# Mutating a minibinder against a 2'-5' RNA ligase family protein

The surface this binder covers is mostly loops, with a few strand residues and a short piece of helix among them. It belongs to a 2'-5' RNA ligase family protein from a Gammaproteobacteria bacterium, and it mixes aromatic, aliphatic and charged side chains. Every structure and outcome here is a model's prediction, plausible but never checked by measurement.

The target: MTARLRNHSLWLMPEEAARARLDRIIEDLSNTHRTPRFHAHVTLLARVLQPAHDVVAKTQALAIAGKLPQLSLTLGSLAMTNAYFLSLFAIVDPGDYLLAAHERLKSCFHVQSIGAFTPHLSLLYGKLAEVDKHAIVARLHRRYPERFTAREIAVFDTSGAPEHWRQVGSVALTEP

The starting binder, a helical protein of 69 residues: MDTRDGAFERLLEGNDEIRQASPEIQDLIRRYVDGDADGPLTDAEFAELKAFLKKHPEAKEDVLAYANP

Predicted structure:
């Protein structure tokens, strides 16, 4: 029997006040539209196929070395696609520090990448008619936090369906 | 872990180019987005996946989206 490597994601978590507001929006949409629930986050790196303890330890080592500082995040326009995990989302302005953190972690874990890093914060997963998404965008106009700090990377096991995703660790980011 | 509702199943439902790809290419996409007991793709396998996605830009956009939950 072959041991199965788990698919981990490194999520930037909004600080407490912004996270609470964003989590309420996500929960309300999930309840209204019967779509999966998830925690507000910006995916910093996905597809980290290593044991959970190694992922946490290596990420923590980079933070201790000062290579993963706390990040100021700015949410831009809401956008939508037909992709299940990119259904309705806020675009995140890529800053030099955010791009550098992504590249350091990608290099550290040797993640294979097929495209550019385009940071975002999802508000909804799954299929929903475009007219319904446009209605959500109109209702949310300027009612979400547009700028906040991320002080933590959460390490999630994102194998399988969203209801099975679990946090397996956390790494505090260093104050600049 | 049972991956019946994983990212690859969602890709098959939503993308004709992936649904019509060879079983070999579909296996590479599944392993890329959902992981597998064999770990990461080999360099040769990853090159083959990239070559397919270069020819199919809409499939590439879907794979990117599904790989980064």
């Amino acid at each position: 029997m072959t041991a199965r490597l788990r698919n981990h994601s490194l999520w930037l978590m909004p600080e407490e006040a912004a996270r609470a507001r964003l989590d309420r929006i996500i929960e309300d949409l999930s309840n209204t539209h019967r779509t999966p629930r998830f925690h507000a986050h910006v995916t910093l790196l996905a597809r980290v196929l290593q044991p959970a303890h190694d992922v946490v330890a290596k990420t923590q080592a980079l933070a201790i070395a000062g290579k993963l500082p706390q990040l100021s995040l700015t949410l831009g326009s809401l956008a939508m696609t037909n992709a299940y995990f990119l259904s309705l989302f806020a675009i995140v302005d890529p800053g030099d520090y955010l791009l550098a953190a992504h590249e350091r972690l990608k290099s550290c874990f040797h993640v294979q990448s097929i495209g550019a890093f385009t940071p975002h914060l999802s508000l909804l997963y799954g299929k929903l008619a475009e007219v319904d998404k446009h209605a959500i965008v109109a209702r949310l106009h300027r009612r979400y936090p547009e700028r906040f700090t991320a002080r933590e990377i959460a390490v999630f096991d994102t194998s399988g369906a969203p209801e099975h995703w679990r946090q397996v660790g956390s790494v505090a980011l260093t104050e600049p | 872990m049972d991956t019946r509702d994983g990212a690859f199943e969602r890709l098959l439902e939503g993308n004709d180019e992936i649904r019509q790809a060879s079983p070999e290419i579909q296996d590479l996409i599944r392993r890329y987005v959902d992981g597998d007991a064999d770990g990461p793709l080999t360099d040769a396998e990853f090159a083959e996946l990239k070559a397919f996605l270069k020819k199919h830009p809409e499939a590439k956009e879907d794979v990117l989206a599904y790989a980064n939950p």

All mutations are in the binder, and each mutant is built from the best design so far and compared with it.

## Ala7→Pro

When Ala7→Pro is introduced into the starting design, predicted binding improves. Alanine, in the first helix, only grazes the target's Phe85, whereas proline packs against it. Proline's ring suits an aromatic face and is often tolerated near the start of a helix, which may explain the gain. Pro7 is carried forward.

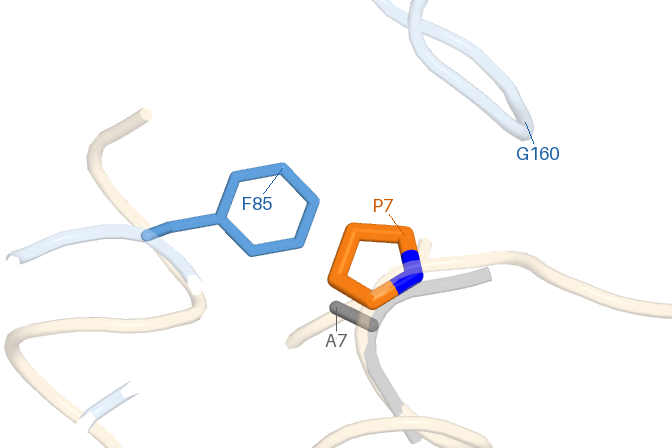
Ala7→Pro beside the target's Phe85 and Gly160, with the old side chain gray, the new one orange and target residues blue. In every panel, a dashed line is a polar contact in that particular model; the text follows the consensus of the predictions, so the two can differ.

## Lys50→Arg

Lys50→Arg probably makes no difference to predicted binding. Both side chains, on the fourth helix, just brush the target's Ile114, which offers nothing to either positive charge. Lys50 stays.

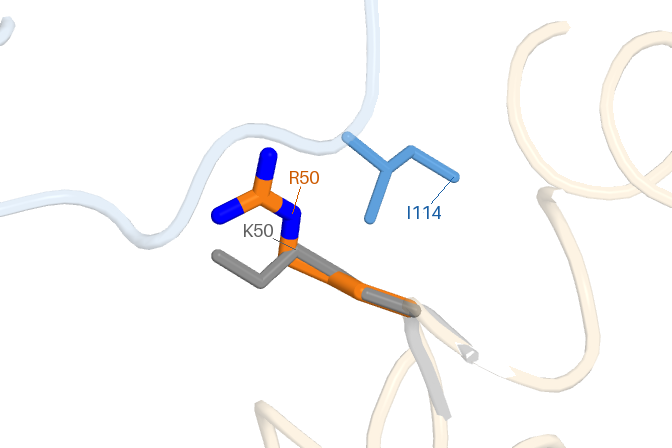
Lys50→Arg near the target's Ile114.

## Met1→Glu and Gly39→Tyr

Met1→Glu and Gly39→Tyr, when placed in the best design so far, leave predicted binding where it was. Position 1 has no steady target contact either way. Gly39, in a loop, skims the target's Leu5 and Leu49, but tyrosine finds no lasting partner. Neither mutation is kept.

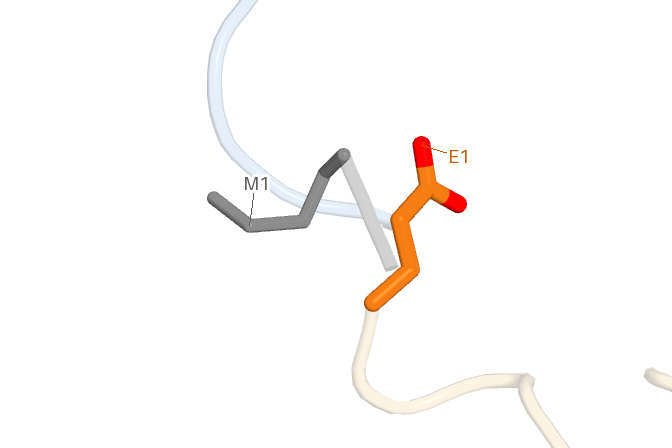
Met1→Glu, with the old binder laid onto the new pose and no target residue close enough to draw.

## Pro7→Ala and Tyr66→Phe

Should the binder carry Pro7→Ala and Tyr66→Phe, its affinity is expected to fall. The first mutation undoes the packing gained on the target's Phe85. The second, in the last helix, removes a hydroxyl, and with it go a hydrogen bond to the backbone of the target's Tyr84 and packing on its Ala83. Alanine already fared worse at position 7, so phenylalanine need not be to blame. Both are dropped.

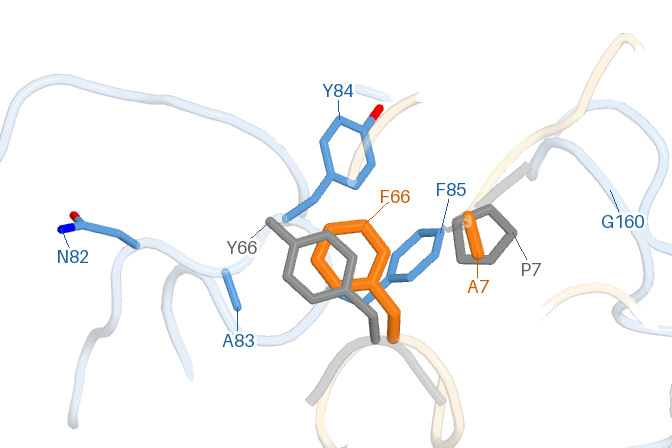
Pro7→Ala and Tyr66→Phe with the target's Ala83, Tyr84, Phe85 and Gly160.

## Ala65→Leu

When Ala65→Leu is introduced, modelled binding weakens. Alanine, in the last helix, rests on the target's Leu86, and leucine reaches Ala83 as well. The added contact does not explain the loss, though the space may simply be too tight for leucine. Ala65 stays.

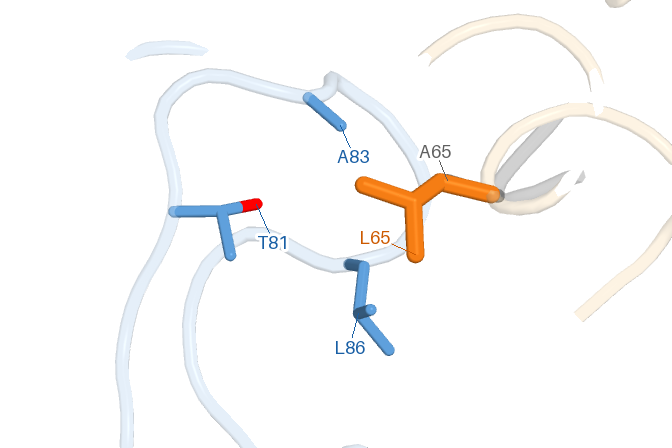
Ala65→Leu among the target's Thr81, Ala83 and Leu86.

## Asp34→Glu and Phe46→Met

Asp34→Glu with Phe46→Met is predicted to impair binding. Asp34, in the third helix, hydrogen-bonds through its backbone to the target's Asn7, which glutamate hardly reaches. Phe46, in the fourth, lies across the target's Gln112, Ser113 and Ile114, while methionine holds only Gln112. A flexible chain may cover this loop less well than a flat ring, but either mutation could be responsible. Neither is kept.

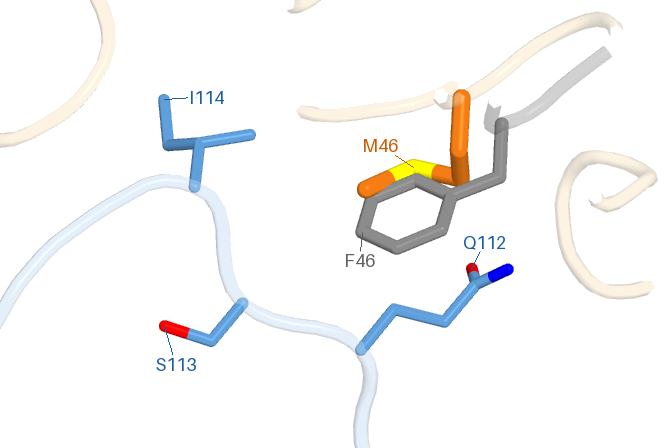
Phe46→Met against the target's Gln112, Ser113 and Ile114.

## Arg10→Gln and Phe46→Trp

Arg10→Gln and Phe46→Trp, placed in the best design so far, shift predicted binding unfavorably. Glutamine, in the first helix, still packs on the target's Tyr84 but gives up arginine's hydrogen bond to it and the contact with Phe85. Tryptophan covers the same residues as phenylalanine, yet the binder's Tyr32 and Leu41 lose their hydrogen bonds to the target's Gln112, perhaps displaced by the larger ring. The pair is discarded.

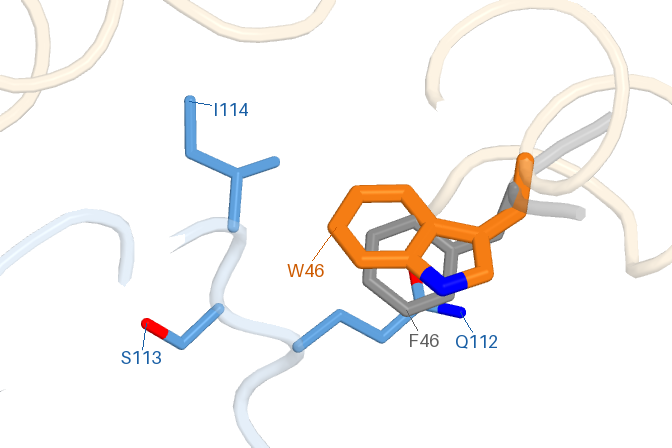
Phe46→Trp against the target's Gln112, Ser113 and Ile114.

## Ala37→Gln and Ala65→Leu

Should the binder carry Ala37→Gln and Ala65→Leu, its computed affinity will fall. Ala37, in a loop, packs on the target's Arg4, whereas glutamine only brushes Arg4 and Leu5. Leu65 sits on the target's Leu86, as alanine did. Since that leucine was unfavorable alone, it could account for the result. Both alanines stay.

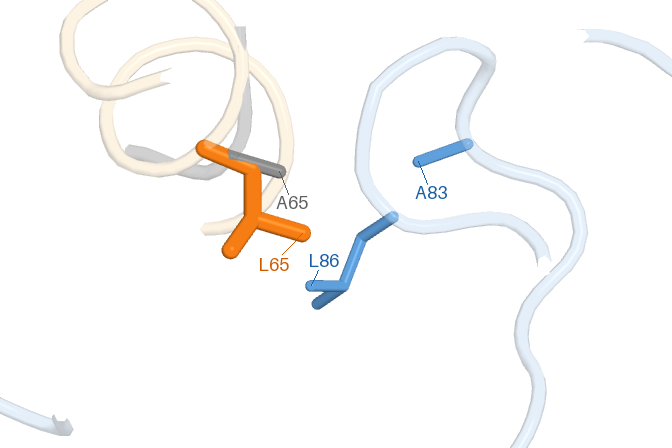
Ala65→Leu beside the target's Ala83 and Leu86.

## Phe46→Met and Lys60→Glu

When Phe46→Met and Lys60→Glu are introduced, predicted binding is weakened. Methionine again lets go of the target's Ser113 and Ile114. Lys60, in the last helix, donates a hydrogen bond to the backbone of the target's Ile114, something a carboxylate cannot do. Both changes appear to loosen the hold on one loop, and neither is kept.

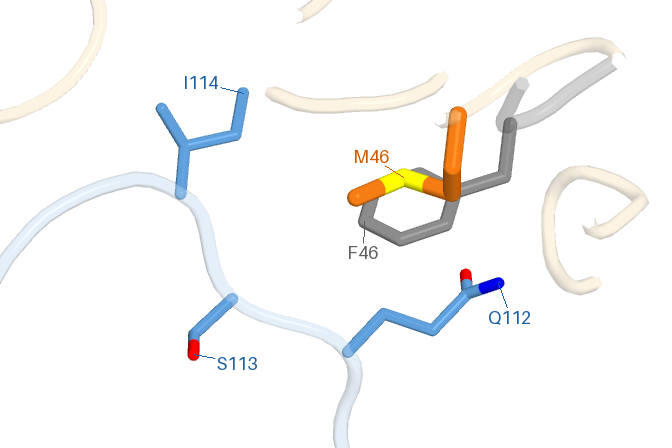
Phe46→Met beside the target's loop from Gln112 to Ile114.

## Ala37→Val and Pro69→Ile

Ala37→Val with Pro69→Ile is predicted to improve binding. Valine trades packing on the target's Arg4 for packing on Leu49 and a backbone-to-backbone hydrogen bond with Leu5. At the binder's C-terminus, isoleucine keeps proline's contacts with the target's Phe85 and Trp165 and adds Tyr125 and Thr158. Its backbone bonds to the target's Ser9, Trp11 and Thr43, where proline's bonded to His41 and Thr43.

Branched hydrophobic side chains seem to suit both sites, and leaving proline frees the backbone, but the credit cannot be divided. Both mutations are carried forward.

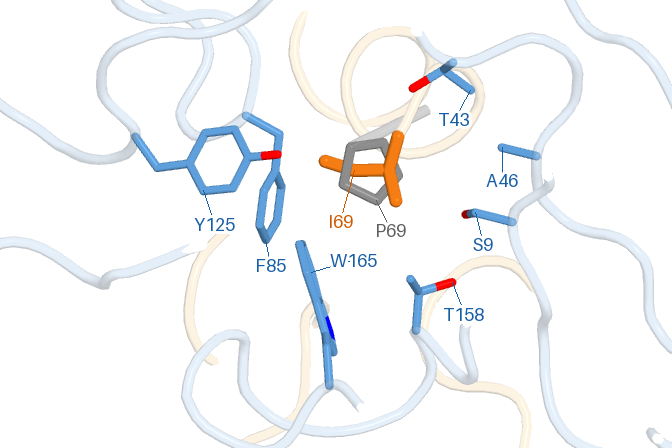
Pro69→Ile among the target's Ser9, Thr43, Phe85, Tyr125, Thr158 and Trp165.

## Asp36→Thr

Asp36→Thr, when placed in the best design so far, shifts modelled binding unfavorably. This loop aspartate forms a salt bridge with the target's Arg4 and backbone hydrogen bonds with Arg4 and Leu5. Neutral threonine makes none of these, and the binder's neighboring Val37 loses its grip too. The charge pair likely helps pin the loop, so Asp36 stays.

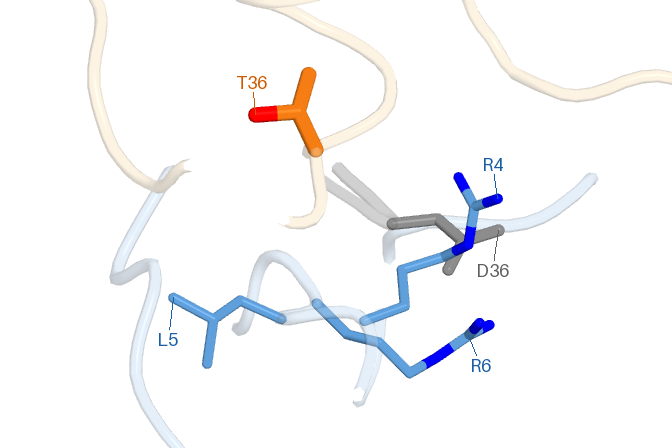
Asp36→Thr beside the target's Arg4, Leu5 and Arg6.

## Leu11→Ile and Gly14→Ala

Should the binder carry Leu11→Ile and Gly14→Ala, both in the first helix, its affinity is predicted to drop. Isoleucine packs on the target's Phe85 as leucine did. Alanine replaces glycine's backbone hydrogen bond to the target's Lys127 with packing on Lys127 and Tyr84. Farther off, the binder's Asp36 loses its salt bridge, hinting that the altered helix nudges the whole pose. Neither is kept.

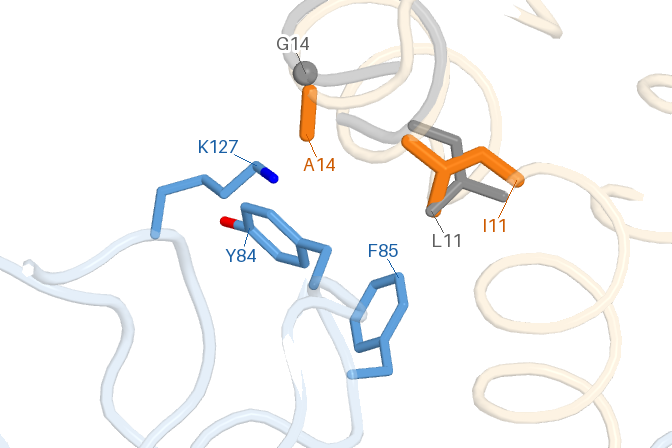
Leu11→Ile and Gly14→Ala with the target's Tyr84, Phe85 and Lys127.

## Arg10→Tyr and Tyr66→Ala

When Arg10→Tyr and Tyr66→Ala are introduced, computed binding improves. Arginine's hydrogen bond to the target's Tyr84 and salt bridge with Glu163 give way to a ring that packs on Pro36, Tyr84, Phe85, Ala161 and Pro162. Tyr66 had been packing on the target's Arg47 and Phe85 and hydrogen-bonding to Asn7 and the Thr158 backbone; alanine keeps only Phe85.

A broad ring suits a patch of prolines and aromatics, and shrinking position 66 may let the binder settle, though neither mutation is tested alone. Both are carried forward.

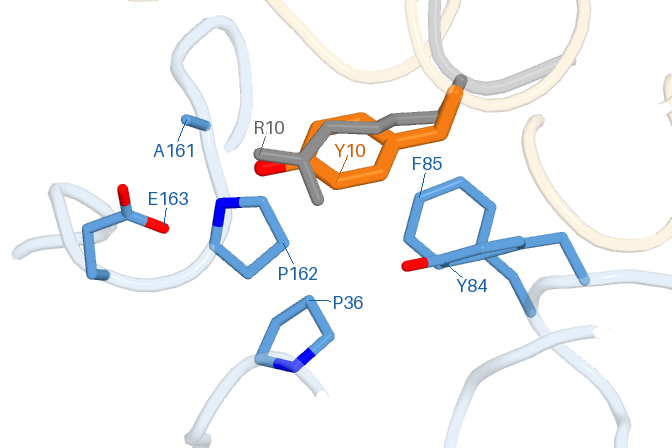
Arg10→Tyr among the target's Pro36, Tyr84, Phe85, Ala161, Pro162 and Glu163.

## Asp34→Thr

Asp34→Thr is expected to impair binding. In this design, the backbone of Asp34 hydrogen-bonds to the target's Ser159. Threonine loses that bond, and the binder's Tyr32 loses its backbone bonds to the target's Asn7 and Arg47. Branching close to the main chain may distort this end of the helix. Asp34 stays.

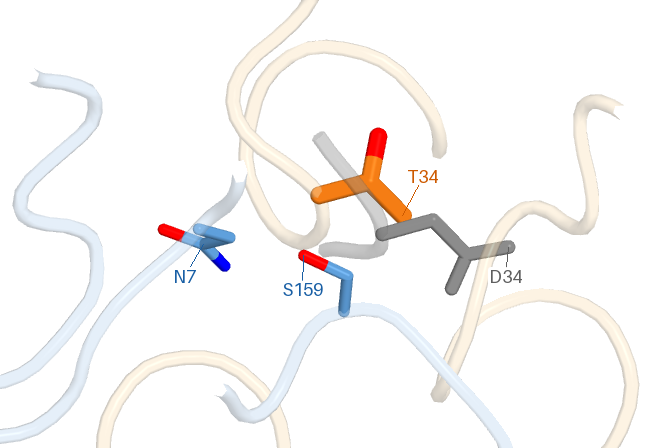
Asp34→Thr near the target's Asn7 and Ser159.

## Asp38→Ile

Asp38→Ile, placed in the best design so far, leaves predicted binding about where it was. The loop gives up a salt bridge with the target's Arg4 for glancing contact with Ala3 and Leu5. That bridge seems dispensable, perhaps because the binder's Asp36 already pairs with the same arginine. The mutation is not adopted.

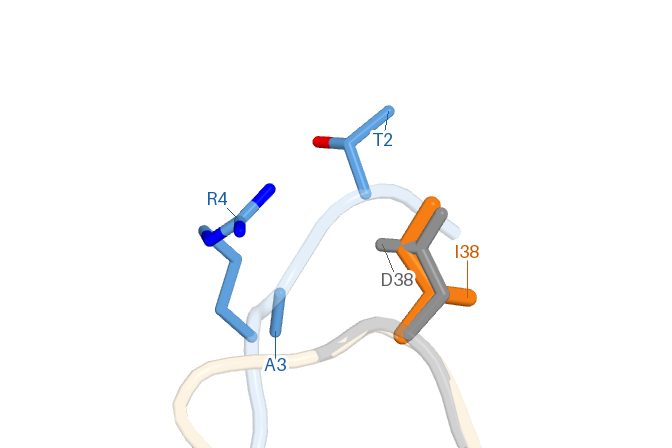
Asp38→Ile near the target's Thr2, Ala3 and Arg4.

## Val37→Gln and Asp38→Tyr

Should the binder carry Val37→Gln and Asp38→Tyr, its affinity is expected to hold steady. Glutamine loses valine's backbone bond with the target's Leu5 and its packing on Leu49, and tyrosine replaces the Arg4 salt bridge with no steady contact. The contacts do not explain why this costs so little, but the result suggests valine is not essential. Neither is kept.

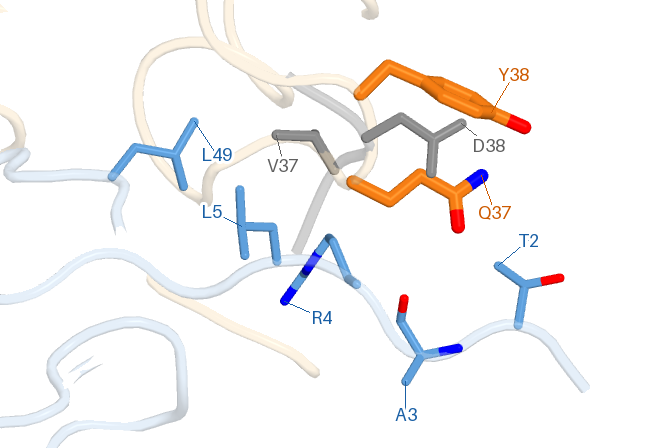
Val37→Gln and Asp38→Tyr near the target's Arg4, Leu5 and Leu49.

## Ala65→Leu and Ala67→Phe

When Ala65→Leu and Ala67→Phe are introduced, predicted binding weakens sharply. Leucine keeps the target's Leu86 but loses alanine's contact with Phe85. Phenylalanine packs on the target's Arg47, as alanine did, and reaches Val111. Two bulky side chains plausibly prop the last helix away from the surface, although the phenylalanine's share is unknown. Both are dropped.

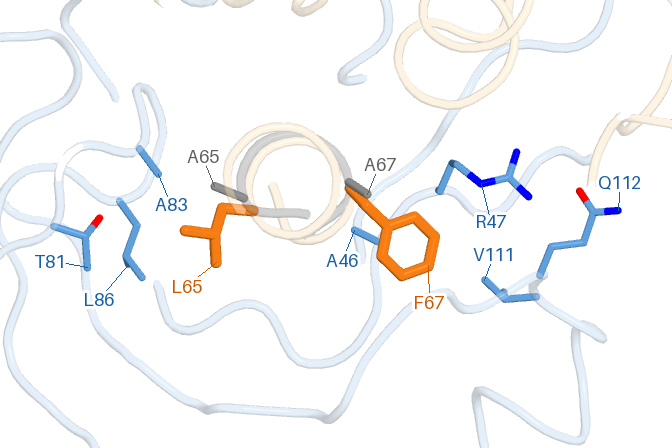
Ala65→Leu and Ala67→Phe with the target's Arg47, Ala83, Leu86 and Val111.

## Tyr32→Phe and Asp34→Asn

Tyr32→Phe with Asp34→Asn probably makes no difference to modelled binding. Phenylalanine, in the third helix, loses tyrosine's hydrogen bond to the backbone of the target's Gln112, but keeps the packing on Arg47 and Ile114 and the backbone bonds to Asn7 and Arg47. Asparagine preserves the backbone bond to the target's Ser159. Shape appears to matter more here than the hydroxyl or the charge. Neither is adopted.

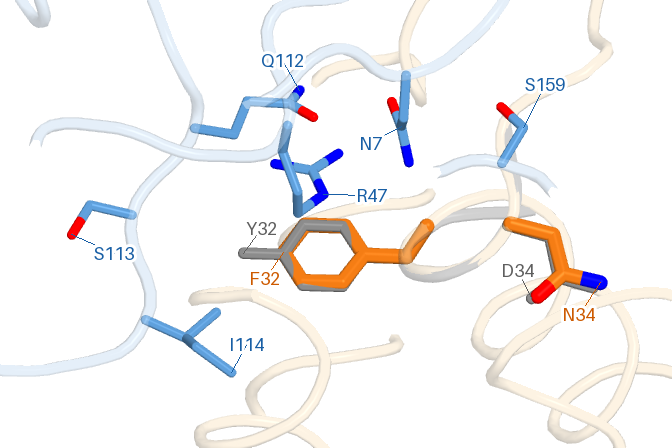
Tyr32→Phe and Asp34→Asn with the target's Asn7, Arg47, Gln112, Ile114 and Ser159.

## What this target wants from a binder

The best design overall combines Ala7→Pro, Arg10→Tyr, Ala37→Val, Tyr66→Ala and Pro69→Ile. It is predicted to bind far better than the starting design, with a confidently modelled interface.

Its sequence: MDTRDGPFEYLLEGNDEIRQASPEIQDLIRRYVDGDVDGPLTDAEFAELKAFLKKHPEAKEDVLAAANI

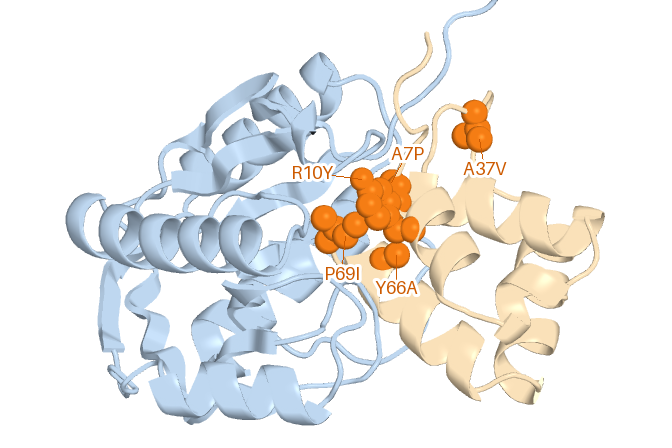
The final complex, with the target pale blue, the binder pale orange and the side chains that differ from the start as orange spheres.

The predictions favor nonpolar packing around the target's Phe85, supplied by the binder's Pro7, Tyr10, Leu11, Ala65, Ala66 and Ile69. They favor a broad ring at position 10 and a branched hydrophobic residue at 69, whose backbone bonds to the target's strands, though each arrived with a partner mutation.

Along the target's loop from Gln112 to Ile114, the favored binder has an aromatic ring at 32 and phenylalanine at 46, where methionine and tryptophan appear only in poorer double mutants. Position 34 does best with aspartate or the similarly shaped asparagine, and position 36 with an aspartate facing the target's Arg4. Binder positions 1, 38, 39 and 50 look tolerant of the changes tried.

The predictions disfavor threonine at binder positions 34 and 36 and added bulk at 65, especially together with a large residue at 67. On that face of the last helix, they favor keeping the side chains small.